# Fitting an antibody Fv to a Capnocytophaga DUF4325 protein

The site on this DUF4325 domain-containing protein from Capnocytophaga mixes exposed aliphatic and aromatic side chains with polar groups, spread over helices and loops. A binder has to cover the greasy surface without burying polar atoms that lack a partner.

Target sequence: METKKQHLIVKNIIDSDLAVSSDDGKKVYQAIVEALRRENIVELDFQGITIVITAFLNMAIGKLYQDFKGDFLNLHLKLVNVDDKDKALFKMVATYAKEYFANQEAFEQAVEEIL

Starting Fv: VH: EVQLQQSGPELVKPGASVKMSCKASGYIFPLYYMHWVKQKPGQGLEWIGYIIPFGGDTKYNEKFKGKATLTSDKSSSTAYMELSSLTSEDSAVYYCARGEVFDYWGQGTLVTVSA VL: DIVMTQSPATLSVTPGDRVSLSCRASQSISKYLHWYRQKSHESPRLLIKYAYLRDSGIPSRFSGSGSGSDFTLSINSVEPEDVGVYYCQNFIDYTVTFGSGTKLEIK

Folding the sequences together gives this model.
């Protein structure tokens, strides 16, 4: 059985070309989570987005590392049409979020073993 | 609800150092810029610098290099600024503010440098 | 270095007046221009981001315009609570610059 791709266009989800708010980031996050829980491959498309900042990306992308393992996201989440000027920011957010939630998960597991 | 709670007022002598705090709540503290801003009485806003708490990356306004040191503690969601070699010119209110667009500000910490 | 020039320095108005505040950057900053209002004895508050987007909870009487190097904040009917100092600001290339401010006061 072939895994389905689901194409999510950020501009359409947030109804704006400016990806600059945490609230809009949450809308994108929720759309991604819904698709990933169906085990679809998500193609997240930044076509038409002219400005993107950390507040949006931390909520839309960064928060995903709280709910999903990095290996799962590497296989199931594809970012397309990211402007070259923004690629470093995307990498920074994903790297920090992955490391942050991995460390938090290890702490939570240690506490559970004691209790 | 996002909140930035700053430490209380400081009365210090010339030549001393002071370290103030900005405690964040309601968001993923390490993944957002934290900025510091100086305002002398009756004057405008002057940017000091930022820290990104997760990696500890800092950037300073050249005017404040050697004067201000920015640090953070991820486990307590607290950012710190230390001012060294205080003079009367350092008497001001100091604000912390989060993000690329400073969507949340602390209430300010008054520093008074007096013999 | 980018210099942000605000004019006028002080603006005295009557409630209900339509006012415009100017901010000019010494070089193009595209739409990376934000507006804050600081009331007496309070922290600044974000009003407009990216030249024209109102922040959450900001009344519709506030609007922003401009691109490149010339920007305007408009208040279409000033209210007494709008008294304060208005700052423009950019955050580009990992550095932040504030304008010198425009003081808005009621006659």
């Amino acid at each position: 059985m072939e895994t389905k791709k689901q194409h999510l266009i950020v501009k359409n989800i947030i109804d704006s070309d400016l990806a600059v708010s945490s609230d809009d980031g949450k809308k994108v996050y929720q759309a991604i989570v819904e698709a990933l829980r169906r085990e679809n491959i998500v193609e997240l498309d930044f076509q038409g987005i002219t400005i993107v900042i950390t507040a949006f990306l931390n909520m839309a992308i960064g928060k995903l590392y709280q709910d999903f393992k990095g290996d799962f996201l590497n296989l199931h989440l594809k970012l397309v049409n990211v402007d070259d000027k923004d690629k470093a920011l995307f990498k920074m957010v994903a790297t920090y979020a992955k490391e942050y939630f991995a460390n938090q998960e290890a702490f939570e597991q240690a506490v559970e073993e004691i209790l | 609800e996002v909140q930035l709670q700053q430490s209380g007022p400081e009365l210090v002598k010339p030549g001393a150092s002071v370290k103030m705090s900005c405690k964040a709540s309601g968001y993923i503290f390490p993944l957002y810029y934290m900025h510091w801003v100086k305002q002398k009485p009756g004057q405008g806003l002057e940017w000091i610098g930022y820290i990104i708490p997760f990696g500890g990356d800092t950037k300073y306004n050249e005017k404040f290099k050697g004067k201000a040191t920015l640090t953070s503690d991820k486990s307590s969601s607290t950012a710190y600024m230390e001012l060294s070699s205080l003079t009367s010119e350092d008497s001001a209110v100091y604000y912390c503010a989060r993000g690329e667009v400073f969507d949340y500000w602390g209430q300010g910490t008054l520093v008074t440098v007096s013999a | 270095d980018i210099v942000m020039t605000q004019s006028p320095a002080t603006l005295s108005v009557t409630p209900g007046d339509r006012v415009s505040l100017s901010c000019r950057a010494s070089q193009s900053i595209s739409k990376y221009l934000h507006w804050y209002r600081q009331k007496s004895h309070e922290s600044p508050r974000l009003l407009i981001k990216y030249a024209y987007l109102r922040d959450s909870g900001i009344p519709s009487r506030f609007s922003g315009s401009g691109s490149g190097s010339d920007f305007t904040l408009s208040i279409n009917s000033v209210e007494p609570e709008d008294v304060g100092v208005y700052y423009c600001q950019n955050f580009i290339d990992y550095t932040v610059t504030f304008g010198s401010g425009t003081k808005l006061e009621i006659k």

Numbering runs sequentially along each chain rather than following an antibody scheme. All structures and binding changes here are computed, and none has been checked by measurement. Each trial modifies the incumbent, the best design so far, and is compared with it.

## CDR-L2, CDR-H1 and CDR-H2

Trial 1 is VL Leu53Ile, at a leucine resting on target Leu18. With it, binding is predicted to stay flat, so the starting design remains the incumbent. Isoleucine keeps the contact, and VL Lys49 gains a hydrogen bond to the backbone of target Val20. The isomers appear interchangeable here.

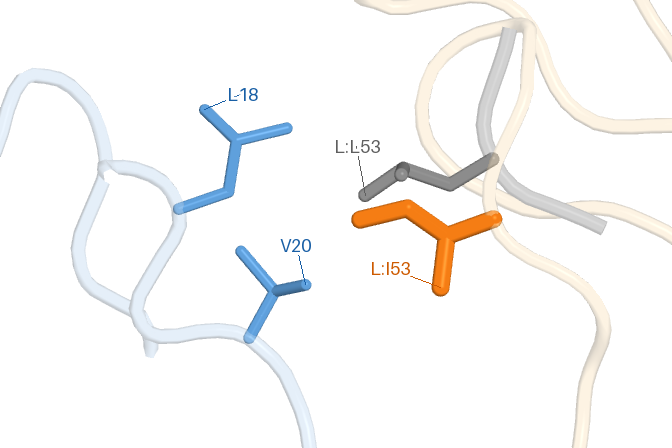
VL Leu53Ile beside target Leu18 and Val20, with the old side chain gray, the new one orange and target residues blue. Throughout, dashed lines are the polar contacts of just the one model drawn; the description keeps to bonds found in a majority of the models.

Trial 2, VH Pro30Gly, removes a ring that lies against target Tyr100. Afterward, the modelled affinity is about the same, and the substitution is dropped. Glycine only grazes target Tyr96, suggesting that the proline's contact contributes little.

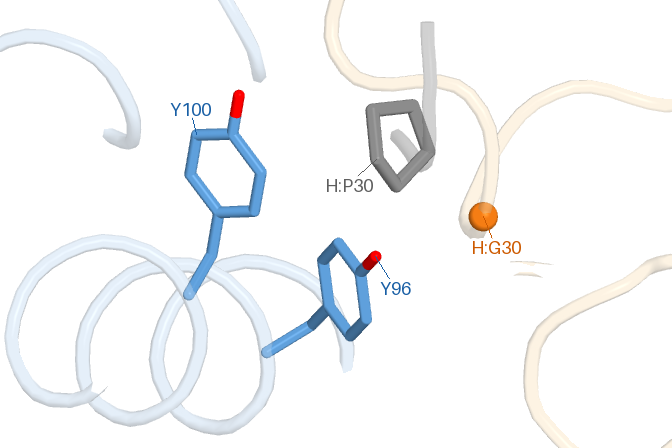
VH Pro30Gly with target Tyr96 and Tyr100.

Trial 3 is VH Ile52Phe/Gly55Tyr. Both original residues skim target Tyr96, and the isoleucine also brushes target Met92. The expectation is that the pair leaves binding essentially unchanged, so neither is kept. Both new rings meet target Met92 and VL Ser56 bonds to target Asp23, but VL Tyr50 leaves target Ile53. Gains and losses may cancel.

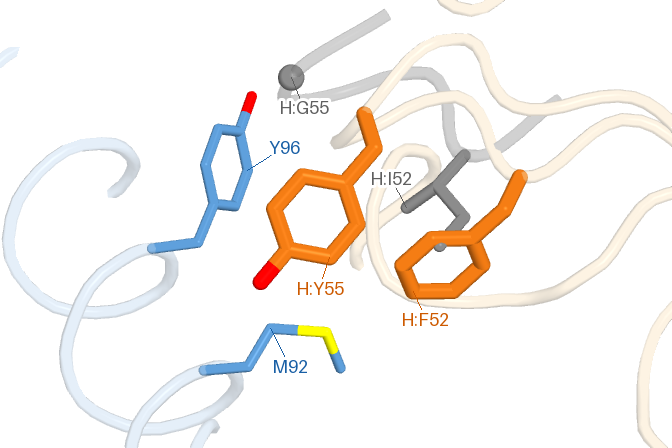
VH Ile52Phe/Gly55Tyr with target Met92 and Tyr96.

Trial 4, VL Tyr52His, changes another residue covering target Leu18. Following it, the computed complex is about equally stable, and the incumbent stands. Histidine hardly reaches the leucine, and VH Ile28 slips off target Tyr100. Neither contact seems decisive at this stage.

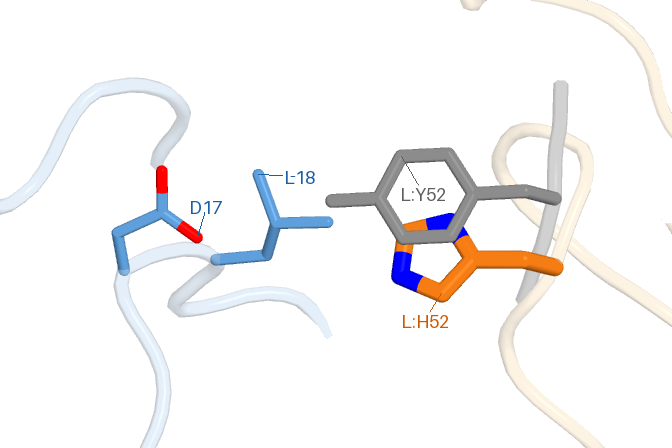
VL Tyr52His with target Asp17 and Leu18.

Trial 5 joins VH Asp57Thr/VL Tyr50Phe. The aspartate just skirts target Tyr96, while the tyrosine sits against target Val20, Ile51 and Ile53. Predicted affinity stays put, and both are set aside. Threonine makes no lasting contact, whereas phenylalanine keeps the tyrosine's partners, so the ring probably matters more than its hydroxyl.

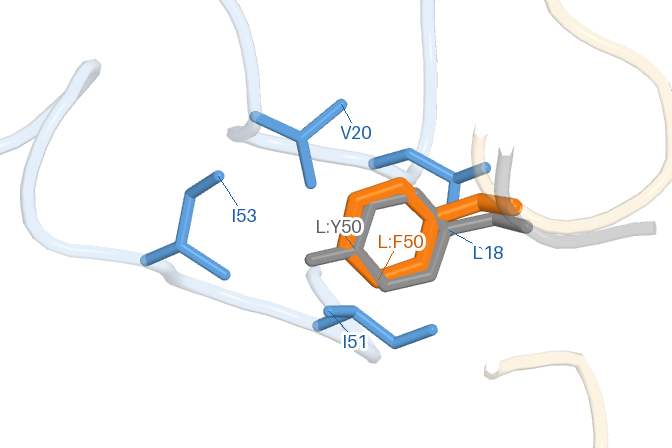
VL Tyr50Phe with target Leu18, Val20, Ile51 and Ile53.

## The CDR1 loops and VH position 54

Trial 6 is VH Leu31His/Asp57Val. The leucine nestles against target Asn58, Tyr96 and Ala97 and bonds to Asn58 through its backbone; the aspartate is peripheral. If these are applied, predicted binding drops sharply, and the pair is rejected. No reliable binding arrangement emerges, so contacts cannot explain the loss. Polar histidine in a partly greasy niche is a plausible cause, but it is not tested alone.

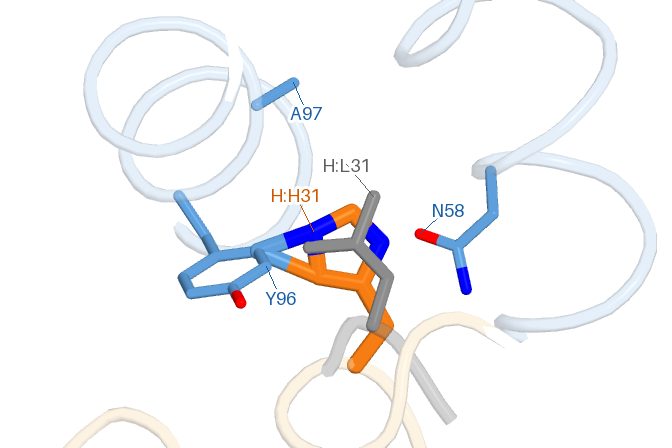
VH Leu31His with target Asn58, Tyr96 and Ala97.

Trial 7, VL Tyr32Ile, replaces a ring leaning on target Ile51. After this substitution, computed affinity is much the same, and tyrosine stays. Isoleucine finds no consistent partner, which suggests that this ring is dispensable.

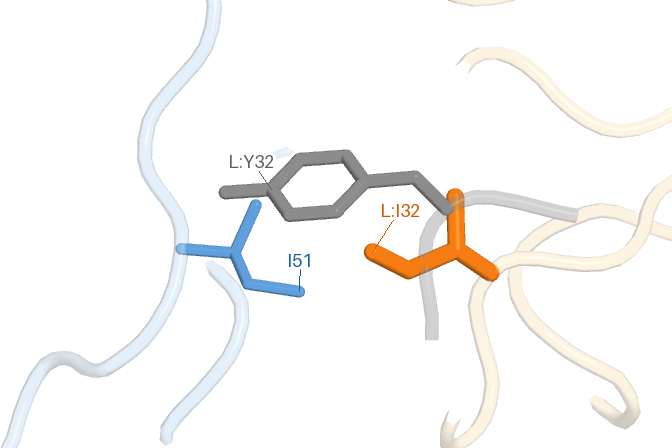
VL Tyr32Ile with target Ile51.

Trial 8 combines VH Phe54Tyr/VL Leu53Ile. The phenylalanine contacts target Tyr96, Glu99 and Tyr100, and the leucine contacts target Leu18. The forecast is that binding hardly changes, so the incumbent holds. Tyrosine hydrogen-bonds to Glu99 but gives up Tyr100, while isoleucine retains Leu18. An exposed hydrogen bond often earns little, because water serves the same groups well.

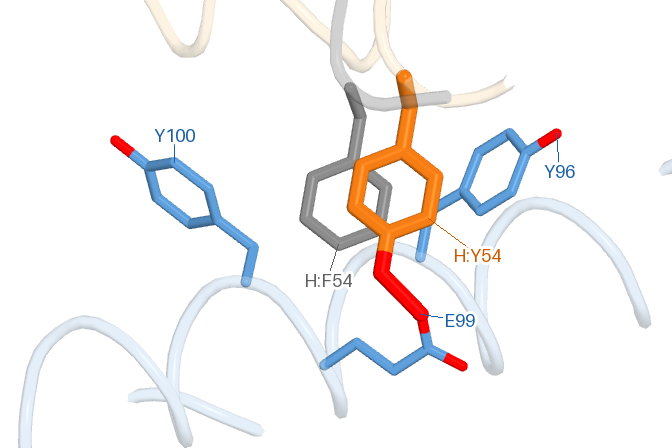
VH Phe54Tyr with target Tyr96, Glu99 and Tyr100.

Trial 9, VH Phe54Arg, returns to that ring and its target neighbors Tyr96, Glu99 and Tyr100. The resulting complex is predicted to be less stable, and arginine is discarded. It keeps only Tyr96 and forms no salt bridge with Glu99, while VH Leu31 loses its backbone bond to target Asn58. A flexible, charged chain apparently covers this helix less well than an aromatic ring.

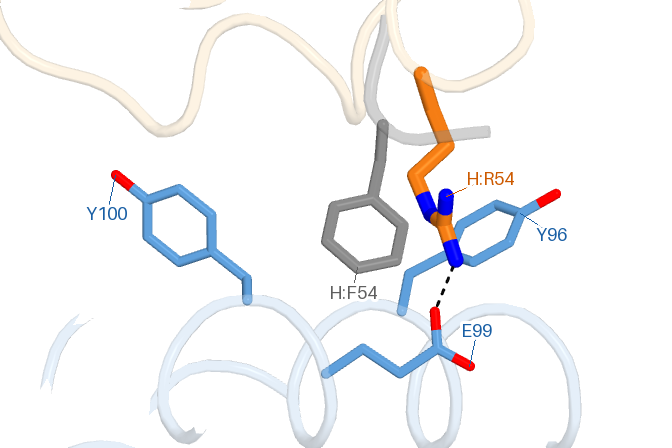
VH Phe54Arg with target Tyr96, Glu99 and Tyr100.

## The target's Tyr96 helix and Leu18 loop

Trial 10 is VH Leu31Pro/VL Leu53Phe. The VH leucine engages target Asn58, Tyr96 and Ala97, and the VL leucine engages target Leu18. With both substitutions, affinity is expected to increase, and this design becomes the incumbent.

Proline settles on target Met92 and Tyr96, without the Asn58 bond, and phenylalanine spans target Leu18, Val20 and Ser21. VH Ile28 and Pro30 now reach target Tyr96, and VH Tyr32 reaches target Thr54, though VH Phe54 leaves target Glu99. Proline may stiffen CDR-H1 in a useful shape, but this trial cannot divide the credit.

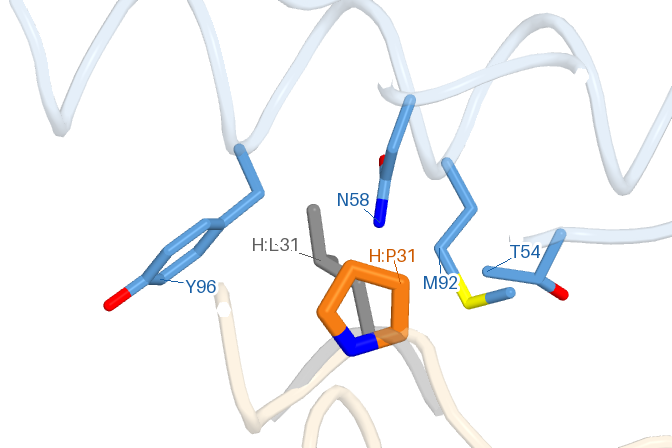
VH Leu31Pro with target Thr54, Asn58, Met92 and Tyr96, the old binder overlaid on the new pose.

Trial 11 is VH Ile52Leu/Phe54Tyr. The isoleucine now presses on target Met92, and the phenylalanine on target Met92, Thr95 and Tyr96. If the pair is applied, modelled binding goes up, so both are carried forward.

Leucine keeps Met92, and tyrosine keeps Met92 and Tyr96. VH Pro31 and Tyr32 close in on target Asn58, restoring the backbone bond at VH position 31. The benefit may come from better seating of the neighboring loop. Since Phe54Tyr brings no predicted gain in trial 8, the leucine or the altered surroundings could be responsible.

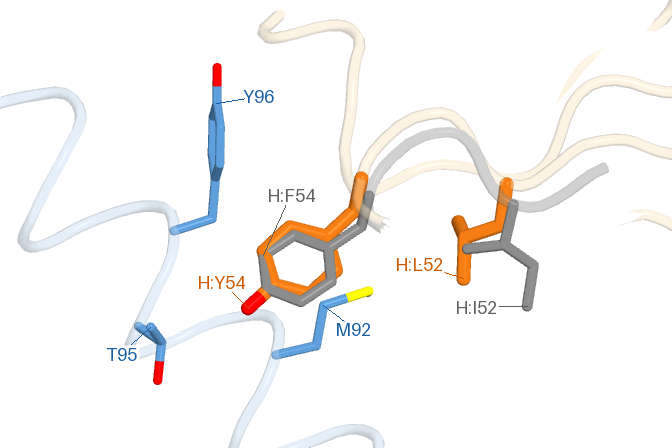
VH Ile52Leu/Phe54Tyr with target Met92, Thr95 and Tyr96.

Trial 12 pairs VH Pro31Asn/VL Phe53Arg. Proline touches target Asn58, Met92 and Tyr96, while phenylalanine covers target Leu18, Val20 and Ser21. Afterward, predicted affinity is far lower, and neither is retained.

Asparagine preserves proline's contacts and adds a hydrogen bond to Asn58. Arginine trades its nonpolar contacts for a bond to the Leu18 backbone and a salt bridge with target Asp24, and VH Tyr33 leaves target Thr54. The new polar bonds probably fail to repay the cost of shedding water, along with lost packing or rigidity.

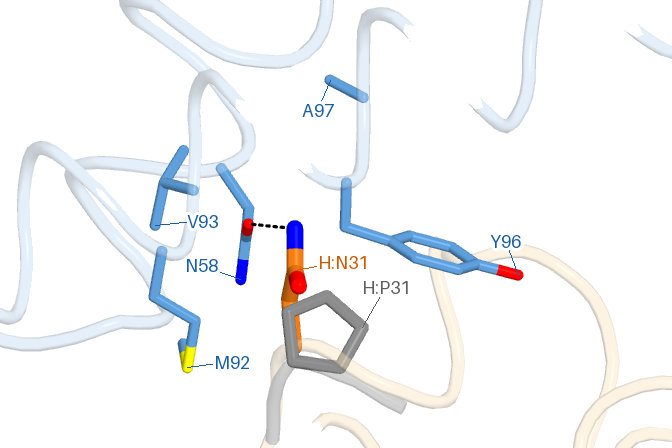
VH Pro31Asn with target Asn58, Met92, Val93, Tyr96 and Ala97.

## CDR-H3 and the surrounding loops

Trial 13 is VH Asp103Ser/VL Tyr32Pro. The aspartate lightly touches target Ala55, and the tyrosine rests on target Ile51. The calculation is that this pair greatly weakens binding, so it is abandoned.

Neither replacement holds a steady contact. The Fv shifts, pulling VL Lys49 from target Val20 and VL Tyr52 from target Leu18. Because trial 7 tolerates losing the tyrosine ring, altered loop shape is a likelier cause, whether from proline in CDR-L1 or serine at the base of CDR-H3.

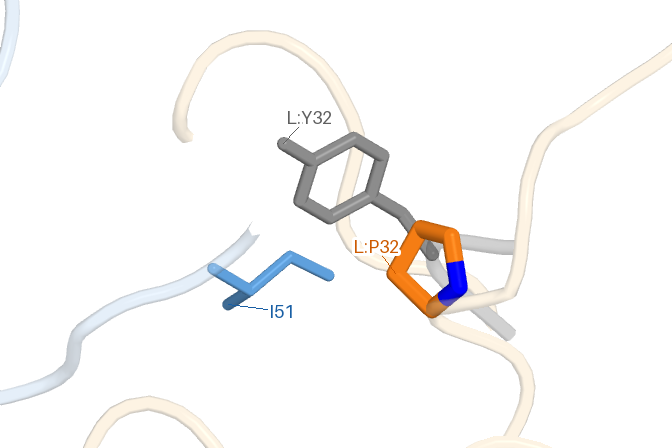
VL Tyr32Pro with target Ile51.

Trial 14 combines VH Pro31Phe/VL Lys49Met. Proline sits among target Asn58, Met92 and Tyr96; the framework lysine lies along target Val20 and bonds to its backbone. Following these substitutions, the modelled complex is less stable, and the incumbent stays.

Phenylalanine keeps Asn58 and Tyr96 but exchanges Met92 for target Ala97 and Tyr100. VH Ile28 and Pro30 lose Tyr96, and VH Tyr32 loses target Thr54. Methionine still touches Val20 but cannot donate the hydrogen bond. Either crowding in CDR-H1 or that missing bond could outweigh new bonds to target Glu99 and Thr50.

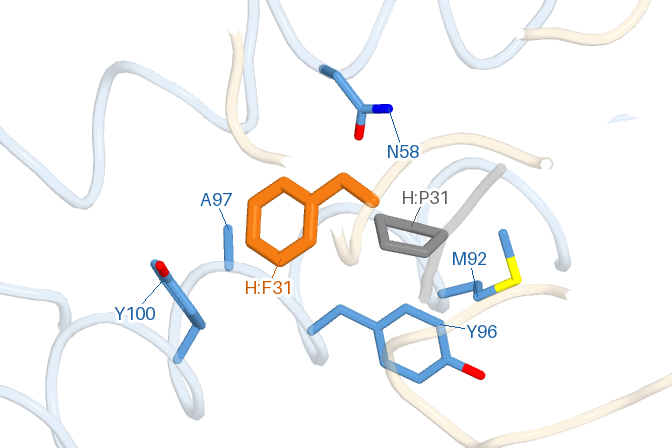
VH Pro31Phe with target Asn58, Met92, Tyr96, Ala97 and Tyr100.

Trial 15 is VH Glu100Tyr. The glutamate packs against target Ile53 and Thr54 and hydrogen-bonds to both the backbone and side chain of Thr54. With tyrosine there, affinity is predicted to fall steeply, so glutamate is kept.

The ring touches target Ile53 and Leu89 but forfeits the Thr54 bonds. VH Pro31 also parts from target Asn58, and VH Tyr33 from Thr54. A carboxylate suits the start of a helix, where backbone NH groups need acceptors, and this one probably anchors the adjacent contacts.

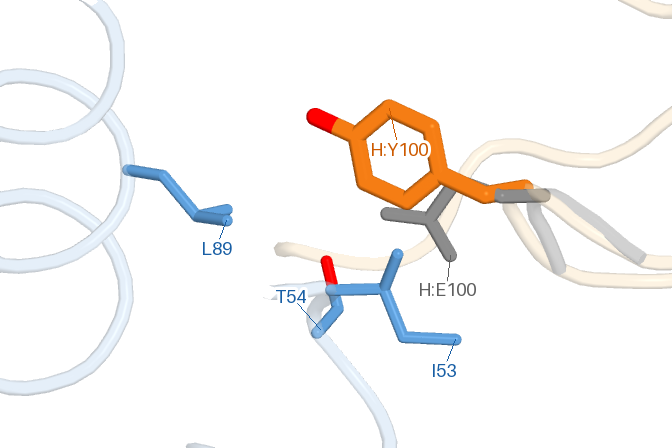
VH Glu100Tyr with target Ile53, Thr54 and Leu89.

## The target's Asp17 loop and Phe101 region

Trial 16, VL Lys31Arg, changes a lysine that forms a salt bridge with target Asp17 and lies against target Leu18 and Ile51. If it is applied, computed binding stays level, and lysine remains. Arginine preserves the bridge and swaps the packing for a hydrogen bond to target Thr50, apparently an even trade.

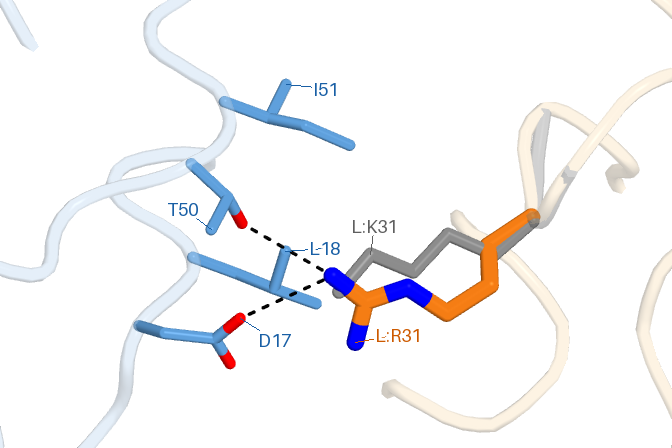
VL Lys31Arg with target Asp17, Leu18, Thr50 and Ile51.

Trial 17, VL Phe53Ile, removes the ring spanning target Leu18, Val20 and Ser21. After it, predicted affinity is about the same, so the incumbent keeps phenylalanine. Isoleucine touches only Leu18. The ring's wider reach thus seems to add little, which points indirectly to VH Pro31 as the main contributor in trial 10.

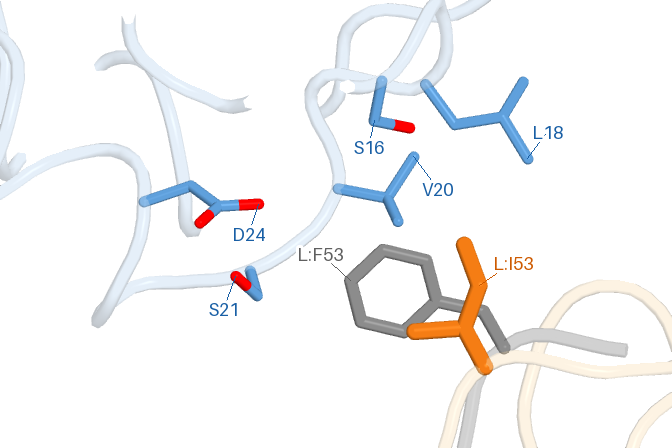
VL Phe53Ile with target Ser16, Leu18, Val20, Ser21 and Asp24.

Trial 18 is VH Ile28Met, where isoleucine meets target Tyr96, Tyr100 and Phe101. The prediction is that it strengthens binding, making this design the incumbent. Methionine has the same partners, so contacts alone do not explain the gain. Its unbranched chain and polarizable sulfur may fit the aromatic rings more snugly.

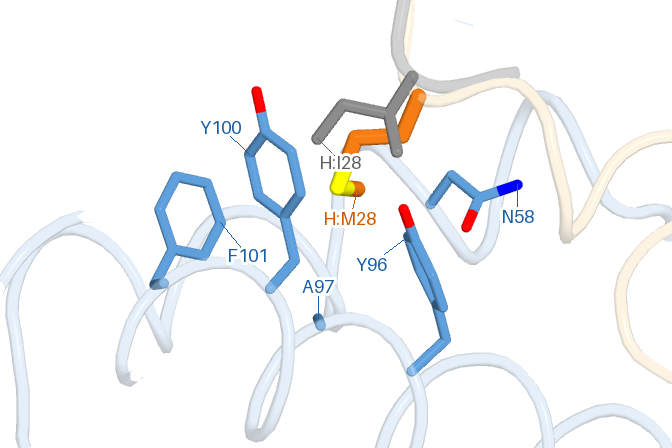
VH Ile28Met with target Asn58, Tyr96, Ala97, Tyr100 and Phe101.

## The whole interface

The best design carries VH Ile28Met/Leu31Pro/Ile52Leu/Phe54Tyr and VL Leu53Phe. Its interface is modelled with confidence, and its predicted binding is far better than that of the starting Fv.

Final Fv: VH: EVQLQQSGPELVKPGASVKMSCKASGYMFPPYYMHWVKQKPGQGLEWIGYILPYGGDTKYNEKFKGKATLTSDKSSSTAYMELSSLTSEDSAVYYCARGEVFDYWGQGTLVTVSA VL: DIVMTQSPATLSVTPGDRVSLSCRASQSISKYLHWYRQKSHESPRLLIKYAYFRDSGIPSRFSGSGSGSDFTLSINSVEPEDVGVYYCQNFIDYTVTFGSGTKLEIK

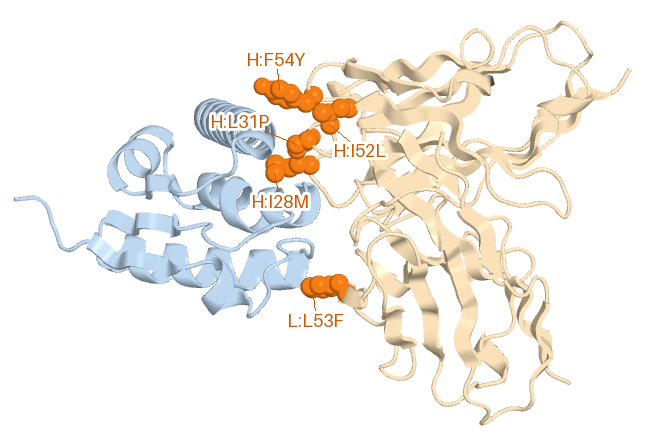
The final complex, with the target pale blue, the binder pale orange and side chains that differ from the start shown as orange spheres.

The predictions favor a polar anchor flanked by close nonpolar packing. VH Glu100 supplies the anchor at target Thr54, helped by the backbone bond from VH position 31 to target Asn58. Along the target helix from Met92 to Phe101, they favor methionine at VH 28, compact proline at VH 31, and leucine at VH 52 together with an aromatic ring at VH 54. Of these gains, only methionine's is isolated.

The light chain appears more permissive. The favored design has an aromatic ring at VL 50 against target Val20, Ile51 and Ile53, a hydrophobic residue at VL 53 over target Leu18, and VL Lys49 bonded to the target Val20 backbone. Either lysine or arginine at VL 31 can pair with target Asp17.

The predictions argue most directly against tyrosine in place of VH Glu100 and arginine at VH 54. Polar or bulky residues at VH 31, arginine at VL 53, methionine at VL 49, proline at VL 32 and serine at VH 103 also deserve caution, although each fares poorly in a pair and none is tested alone.